The starting design is a 63-residue minibinder that lays two helices against a response regulatory domain-containing protein from the Parcubacteria group.

Target sequence: MSQKKILIIEDSADLADSLEDMLIFKGYHAIKASTGIAGLKIAPQEKPDLILLDLKLPDIDGYEVLRKLRMDDWGRTARVLVLTASDTTDVVPTDLDLPTEDILHKSHWGIENLAARIEGELLTKDKLK

Starting design: SQDEIDDAIDEAFKTILAELREKVLEHPPGSPANEEYASEFFATLDELIEHREERRRRRRARQ

Backbone model:
Amino acid sequence: MSQKKILIIEDSADLADSLEDMLIFKGYHAIKASTGIAGLKIAPQEKPDLILLDLKLPDIDGYEVLRKLRMDDWGRTARVLVLTASDTTDVVPTDLDLPTEDILHKSHWGIENLAARIEGELLTKDKLK
Amino acid sequence: SQDEIDDAIDEAFKTILAELREKVLEHPPGSPANEEYASEFFATLDELIEHREERRRRRRARQ
Repeated sequence: MSQKKILIIEDSADLADSLEDMLIFKGYHAIKASTGIAGLKIAPQEKPDLILLDLKLPDIDGYEVLRKLRMDDWGRTARVLVLTASDTTDVVPTDLDLPTEDILHKSHWGIENLAARIEGELLTKDKLK
Repeated sequence: SQDEIDDAIDEAFKTILAELREKVLEHPPGSPANEEYASEFFATLDELIEHREERRRRRRARQ
């Protein structure tokens, strides 16, 4: 019965607000962080069921956010979907255990497809455990 | 300028999304009107995301 909680780490206020609204309309509890450092403080405190992590943040690289998250006891197994700009072909660091299917290119996934992926992630209890 | 045009488009999206948010919330969750306004919100959000990616592509092309 508990509502699933999702943390959005995204520096664009307009995009973060709109993503928050989409999650609310789909019945989720949404929390926002506008910087990587803020996200790293909020995540272990709020213990969200899923983190949406933008790679382009004003303070630190999103992959570095993920790396630091994995150093926290709770964060070691936290569920993360990475959002990235469609025009980047950055090499995915191999030390992060980040499957390519968990990296979503913003202009390719459409909001309805993102919402469906989020639902699927939250229904799969054993995907990362 | 292109930056002024892009800023105006951003502001238009913000206005439209805010109005659609209010219309979604005016109707019970799961009602036909709620779902129709939410669908319109999602389509508009898709357009905003594409607009921001296009701005980003133009910035890279100038480099």

The binder's second helix supplies most of the interface, setting Phe41, Phe42, Leu45 and Ile49 on a largely nonpolar surface formed by the target's Leu15, Ser18, Met22, Phe25 and Ile111. Its charged end reaches the target's loops. From the first helix, Lys14 and Arg21 form salt bridges with the target's Asp14 and Asp21. All structures and binding effects here are model predictions, and experiments might show otherwise.

The first candidate, L45I, is a much poorer predicted binder than the starting design. Leu45 rests on the target's Ser18 and Ile111, whereas the isoleucine version has no reliable placement. Isoleucine branches closer to the backbone, so the site may be sensitive to shape.

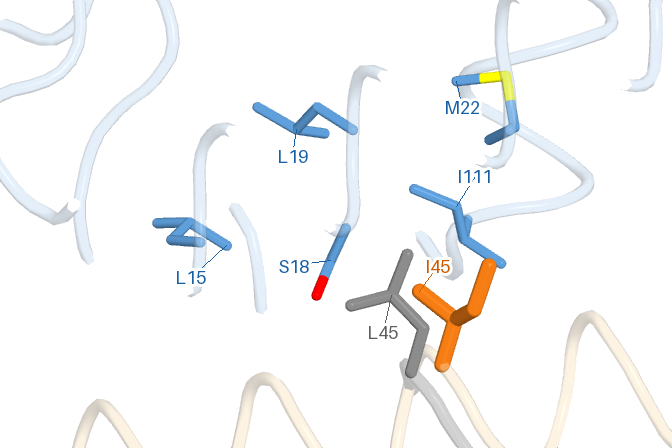
L45I beside the target's Leu15, Ser18, Met22 and Ile111, with the old side chain gray, the new one orange and target residues blue. Dashes in these pictures mark polar contacts in a single prediction; some don't hold up in repeat predictions, and the text doesn't count them.

With R56E, computed binding goes up, and this candidate becomes the current lead. Arg56 sat near two other positive charges, the target's Lys56 and Lys106. Glutamate forms a salt bridge with Lys56, probably turning repulsion into attraction. The binder's Glu53 also gains hydrogen bonds to the target's Ser86 and Ser107.

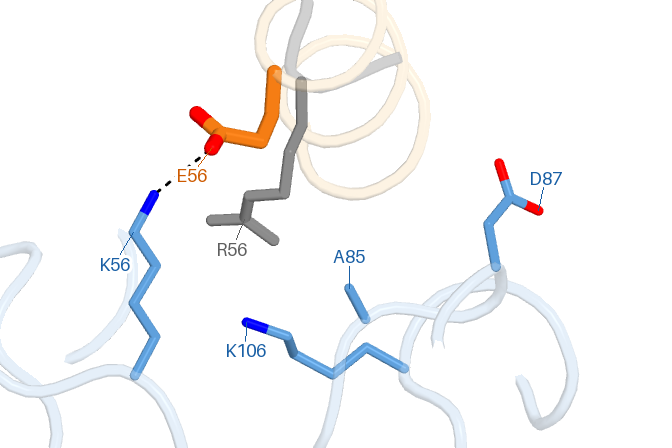
R56E with the target's Lys56, Ala85, Asp87 and Lys106.

Combining F42L, R52M and E53T sharply reduces predicted binding. The mutations shrink a ring that covered the target's Met22, Phe25 and Ile111, remove polar links to its Ser12 and Asp14, and shorten the side chain reaching its Ser86 and Ser107. No dependable complex emerges, and the blame cannot be divided.

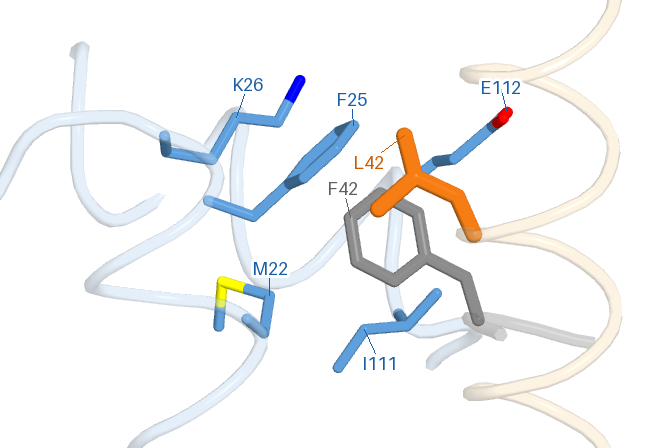
F42L with the target's Met22, Phe25, Lys26, Ile111 and Glu112.

V24M scores far below the current lead. Val24 sits against the target's Phe25, and with methionine the binder's position becomes uncertain. A long, flexible side chain may fit here less well than a compact one.

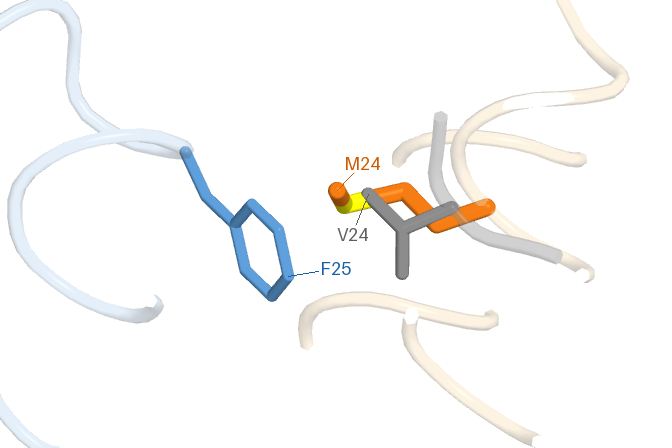
V24M near the target's Phe25, with the variant overlaid on the earlier design's pose.

For L25K, E47L and E56R together, predicted affinity is much lower. The binder shifts, and its residue 25 loses contact with the target's Phe25. Arg56 gives up the salt bridge to the target's Lys56 and lies near its Lys106, while residue 47 makes no lasting contact in either form. The restored repulsion is a plausible contributor, given the earlier result for R56E.

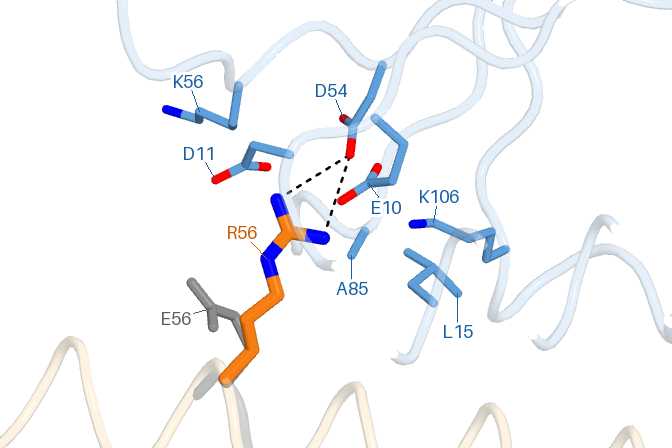
E56R among the target's Asp54, Lys56, Ala85 and Lys106, with the old binder overlaid on the new pose.

K14L improves predicted binding and joins R56E in the current lead. Leucine still lies against the target's Asp14 but cannot form lysine's salt bridge. The contacts do not explain the gain, though they suggest that this bridge is dispensable.

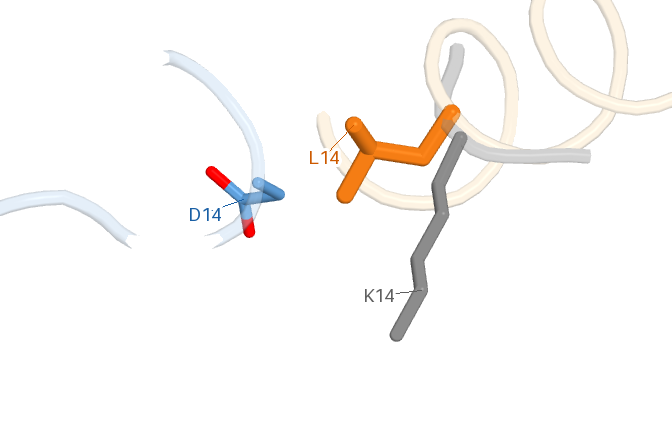
K14L next to the target's Asp14.

Computed binding goes down steeply with I49Y. Ile49 touches the target's Leu15, Lys106, Ser107 and Ile111, while tyrosine keeps only Leu15 and Ile111. The binder's Glu53 also loses its hydrogen bond to the target's Ser107. The large, flat ring seems ill suited to a space that isoleucine fills well.

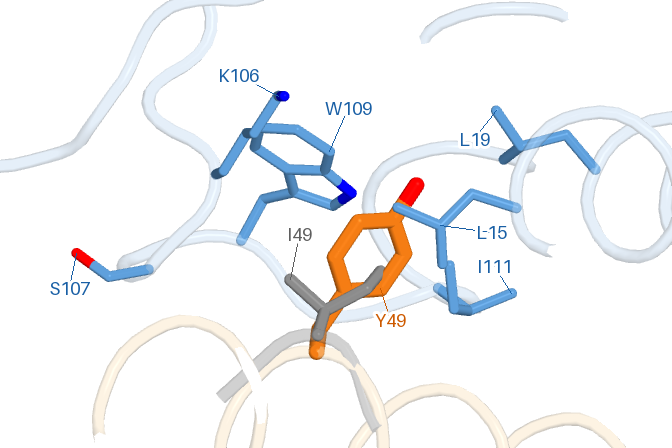
I49Y with the target's Leu15, Lys106, Ser107, Trp109 and Ile111.

The candidate carrying L14R, L25W and F41H is a far poorer predicted binder, with no trustworthy bound arrangement. It returns a positive charge beside the target's Asp14, adds bulk by its Phe25, and puts a smaller, more polar ring where Phe41 covered its Ser18, Asp21 and Phe25. Any of the three could be responsible.

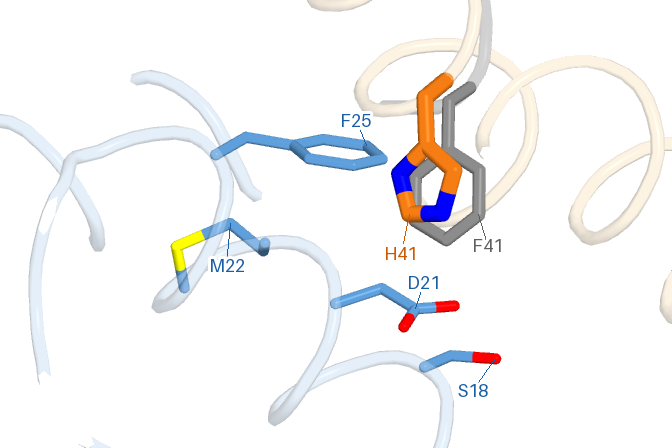
F41H with the target's Ser18, Asp21, Met22 and Phe25.

T15A leaves predicted binding essentially unchanged and is not kept. Neither threonine nor alanine makes sustained contact with the target, which fits a position outside the interface.

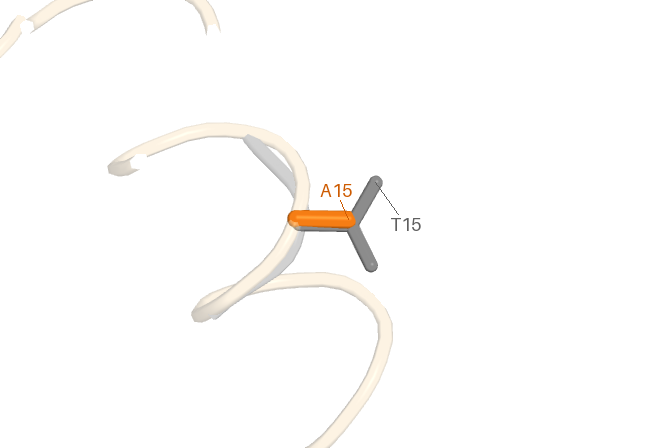
T15A, with no target residue near enough to be drawn.

R52M scores about level with the current lead, which stays as it is. Arginine's hydrogen bond to the target's Ser12 and salt bridge to its Asp14 give way to methionine resting on its Leu15. The new nonpolar contact may offset the lost polar ones.

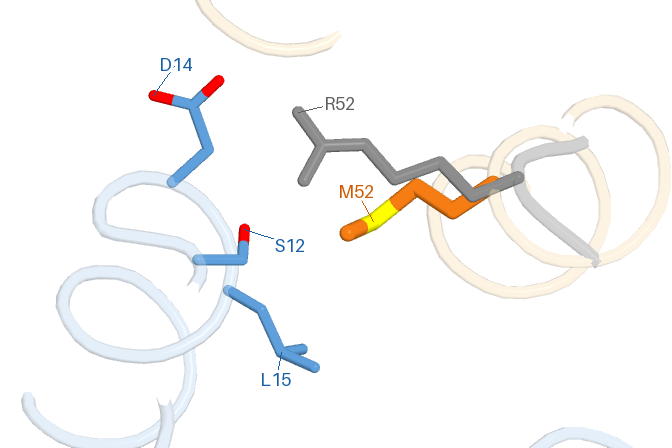
R52M with the target's Ser12, Asp14 and Leu15.

With L25P, predicted affinity is far lower. The binder's Leu25 touched the target's Phe25, but proline does not, and Arg21 also loses that ring. Farther away, Glu53 loses its hydrogen bonds to the target's Ser86 and Ser107. Proline lacks the backbone hydrogen that a helix uses, so it may distort the first helix and unsettle the wider fit.

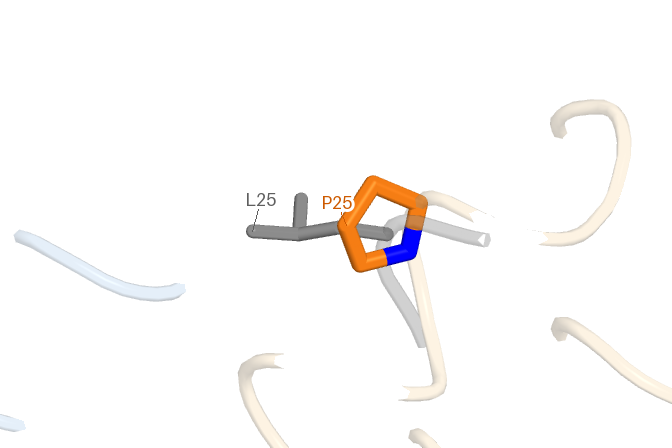
L25P, with the old binder overlaid on the new pose and no target residue within drawing range.

L45A greatly reduces predicted binding. Alanine only grazes the target's Ser18 and Ile111, and the binder's Phe41 also loses Ser18. Hydrogen bonds to the target's Ser12 and Ser86 disappear too. Taken with L45I, this suggests that the site needs both the reach and the shape of leucine.

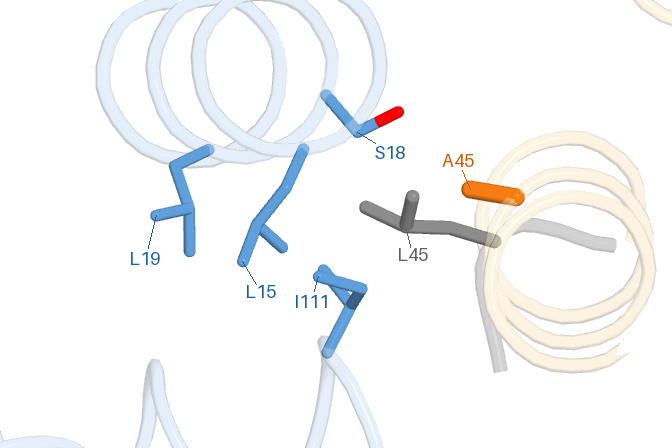
L45A with the target's Leu15, Ser18, Leu19 and Ile111.

When F41L, D46S and E53R are made together, computed binding goes down a long way, and the binder finds no convincing position. The mutations remove the ring beside the target's Phe25, shorten the residue that hydrogen-bonds to the backbone of its Ile111, and reverse the charge facing its Ser86 and Ser107. Their separate costs are unknown.

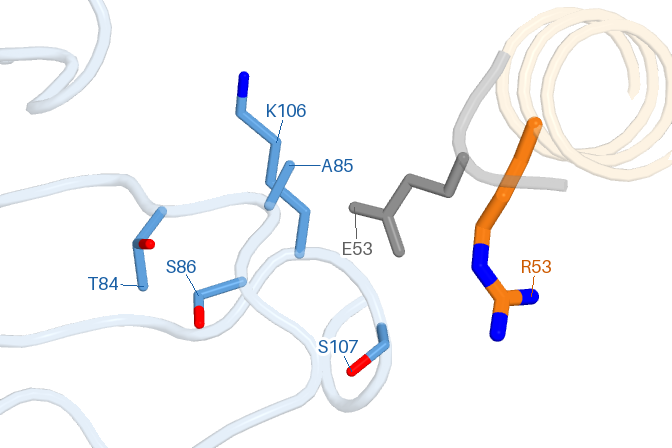
E53R with the target's Thr84, Ala85, Ser86, Lys106 and Ser107.

R21K, V24I and F41Y give a much poorer predicted binder. Lys21 preserves the salt bridge to the target's Asp21, and Ile24 still meets its Phe25. Tyr41 adds a hydrogen bond to that same aspartate but loses the target's Ser18, while the binder's Leu25 slips off the target's Phe25. These modest changes do not clearly explain so large a drop.

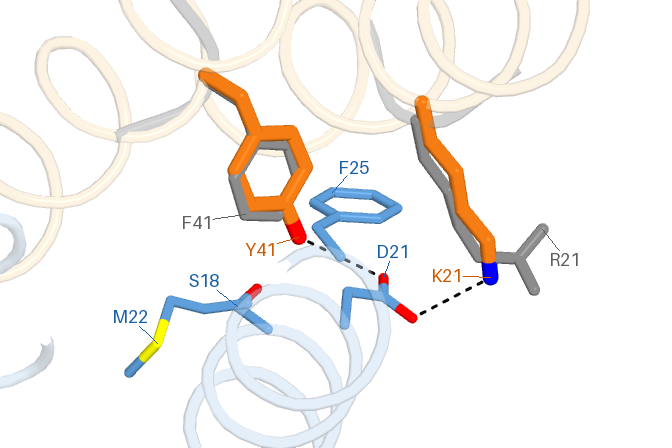
F41Y and R21K with the target's Ser18, Asp21, Met22 and Phe25.

The candidate with R21K, A38I and F42A scores above the current lead and replaces it. Ala38 scarcely reached the target's Phe25, whereas isoleucine presses on both that ring and Met22. One helical turn along, Ala42 gives up the target's Phe25 and Lys26 but keeps its Met22, Ile111 and Glu112. The binder's Phe41 now reaches Met22 as well, its Lys21 retains the salt bridge, and its Leu25 leaves the interface. Moving bulk from position 42 to 38 may suit this patch, although none of the three mutations is tested alone.

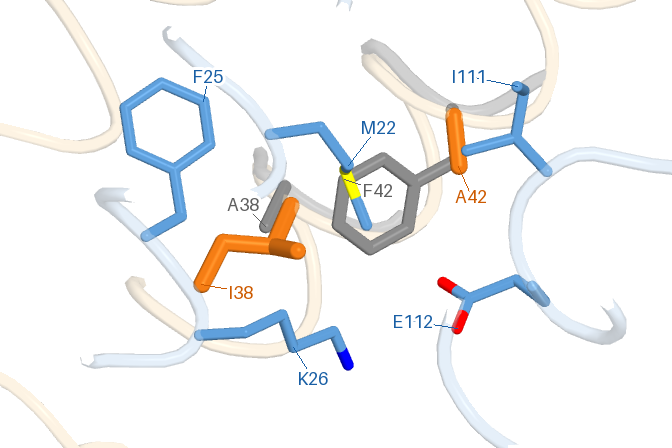
F42A and A38I with the target's Met22, Phe25, Lys26, Ile111 and Glu112.

After D10S, predicted affinity is about the same, so Asp10 stays. Serine removes a negative charge near the target's Asp14, but the binder's Arg52 loses its salt bridge to that residue and Arg60 comes near the target's Lys56. These effects may cancel.

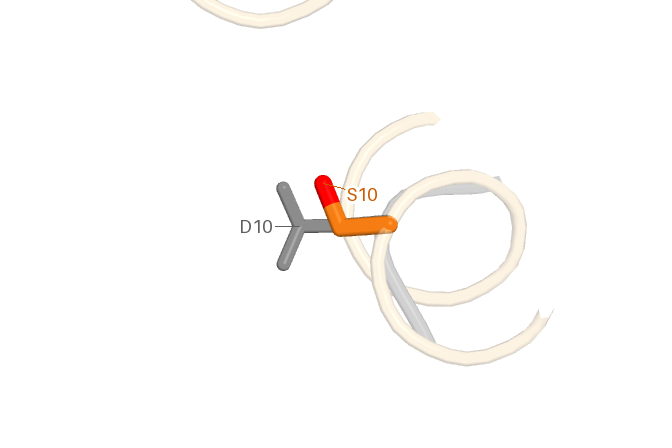
D10S, with no target residue close enough to appear.

R52M, now made in the lead carrying Lys21, Ile38 and Ala42, strongly reduces predicted binding. It removes arginine's links to the target's Ser12 and Asp14, and this time no reliable complex is found. The same mutation was neutral earlier, so the repacked interface may depend more on those links, though the contacts do not show why.

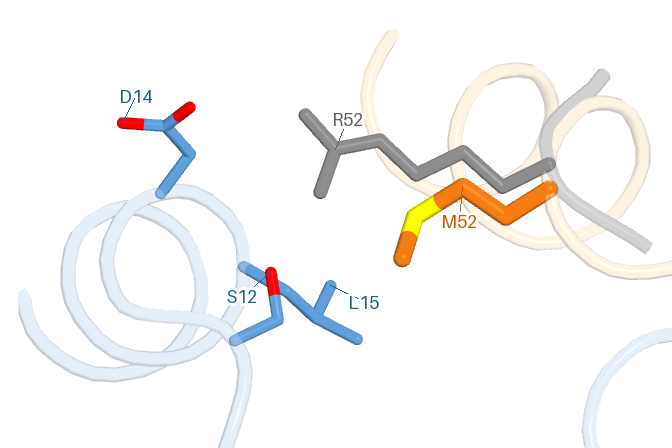
R52M near the target's Ser12, Asp14 and Leu15, with the variant overlaid on the earlier design's pose.

L17F, F41K and E56D together score far below the current lead, leaving the binding arrangement unresolved. They enlarge a residue that only brushed the target's Ser18, put a charge against its Met22 and Phe25, and shorten the side chain reaching its Lys56. Lysine on the nonpolar patch is a reasonable suspect, but its effect is not isolated.

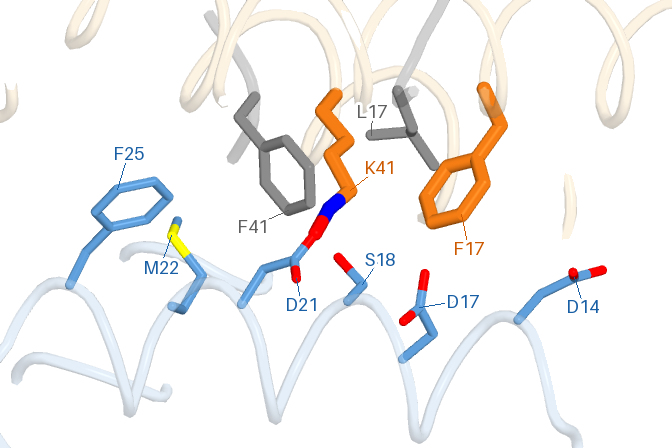
F41K and L17F with the target's Asp14, Asp17, Ser18, Asp21, Met22 and Phe25.

The best design overall carries K14L, R21K, A38I, F42A and R56E. It is a far better predicted binder than the starting design, and its interface is modelled with confidence.

Final design: SQDEIDDAIDEAFLTILAELKEKVLEHPPGSPANEEYISEFAATLDELIEHREERERRRRARQ

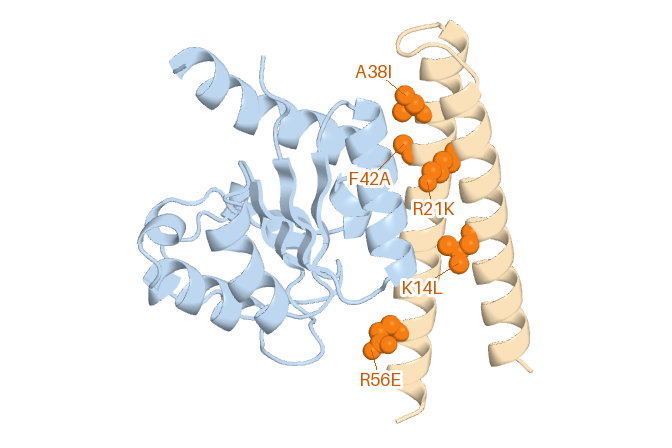
The whole final complex, with the target pale blue, the binder pale orange and side chains that differ from the start as orange spheres.

For this target, the predictions favor a closely fitted nonpolar core. That means leucine at binder position 45 and isoleucine at 49, both against the target's Ile111, and compact valine at 24 beside its Phe25. Ile38 and Phe41 cover the target's Met22 and Phe25, with Ala42 alongside. Every candidate that replaces Phe41 fares much worse, though each carries other mutations too.

Around that core, the predictions favor glutamate at binder position 56, facing the target's Lys56, and arginine at 52, facing its Ser12 and Asp14. Leucine is preferred to lysine at 14. The best design also keeps a positive residue at 21 for the target's Asp21, Asp46 for the backbone of its Ile111, and Glu53 for its Ser86, although none of these is varied alone. The changes to avoid are arginine at binder position 56, proline at 25, methionine at 24, a smaller or differently branched side chain at 45, and tyrosine at 49.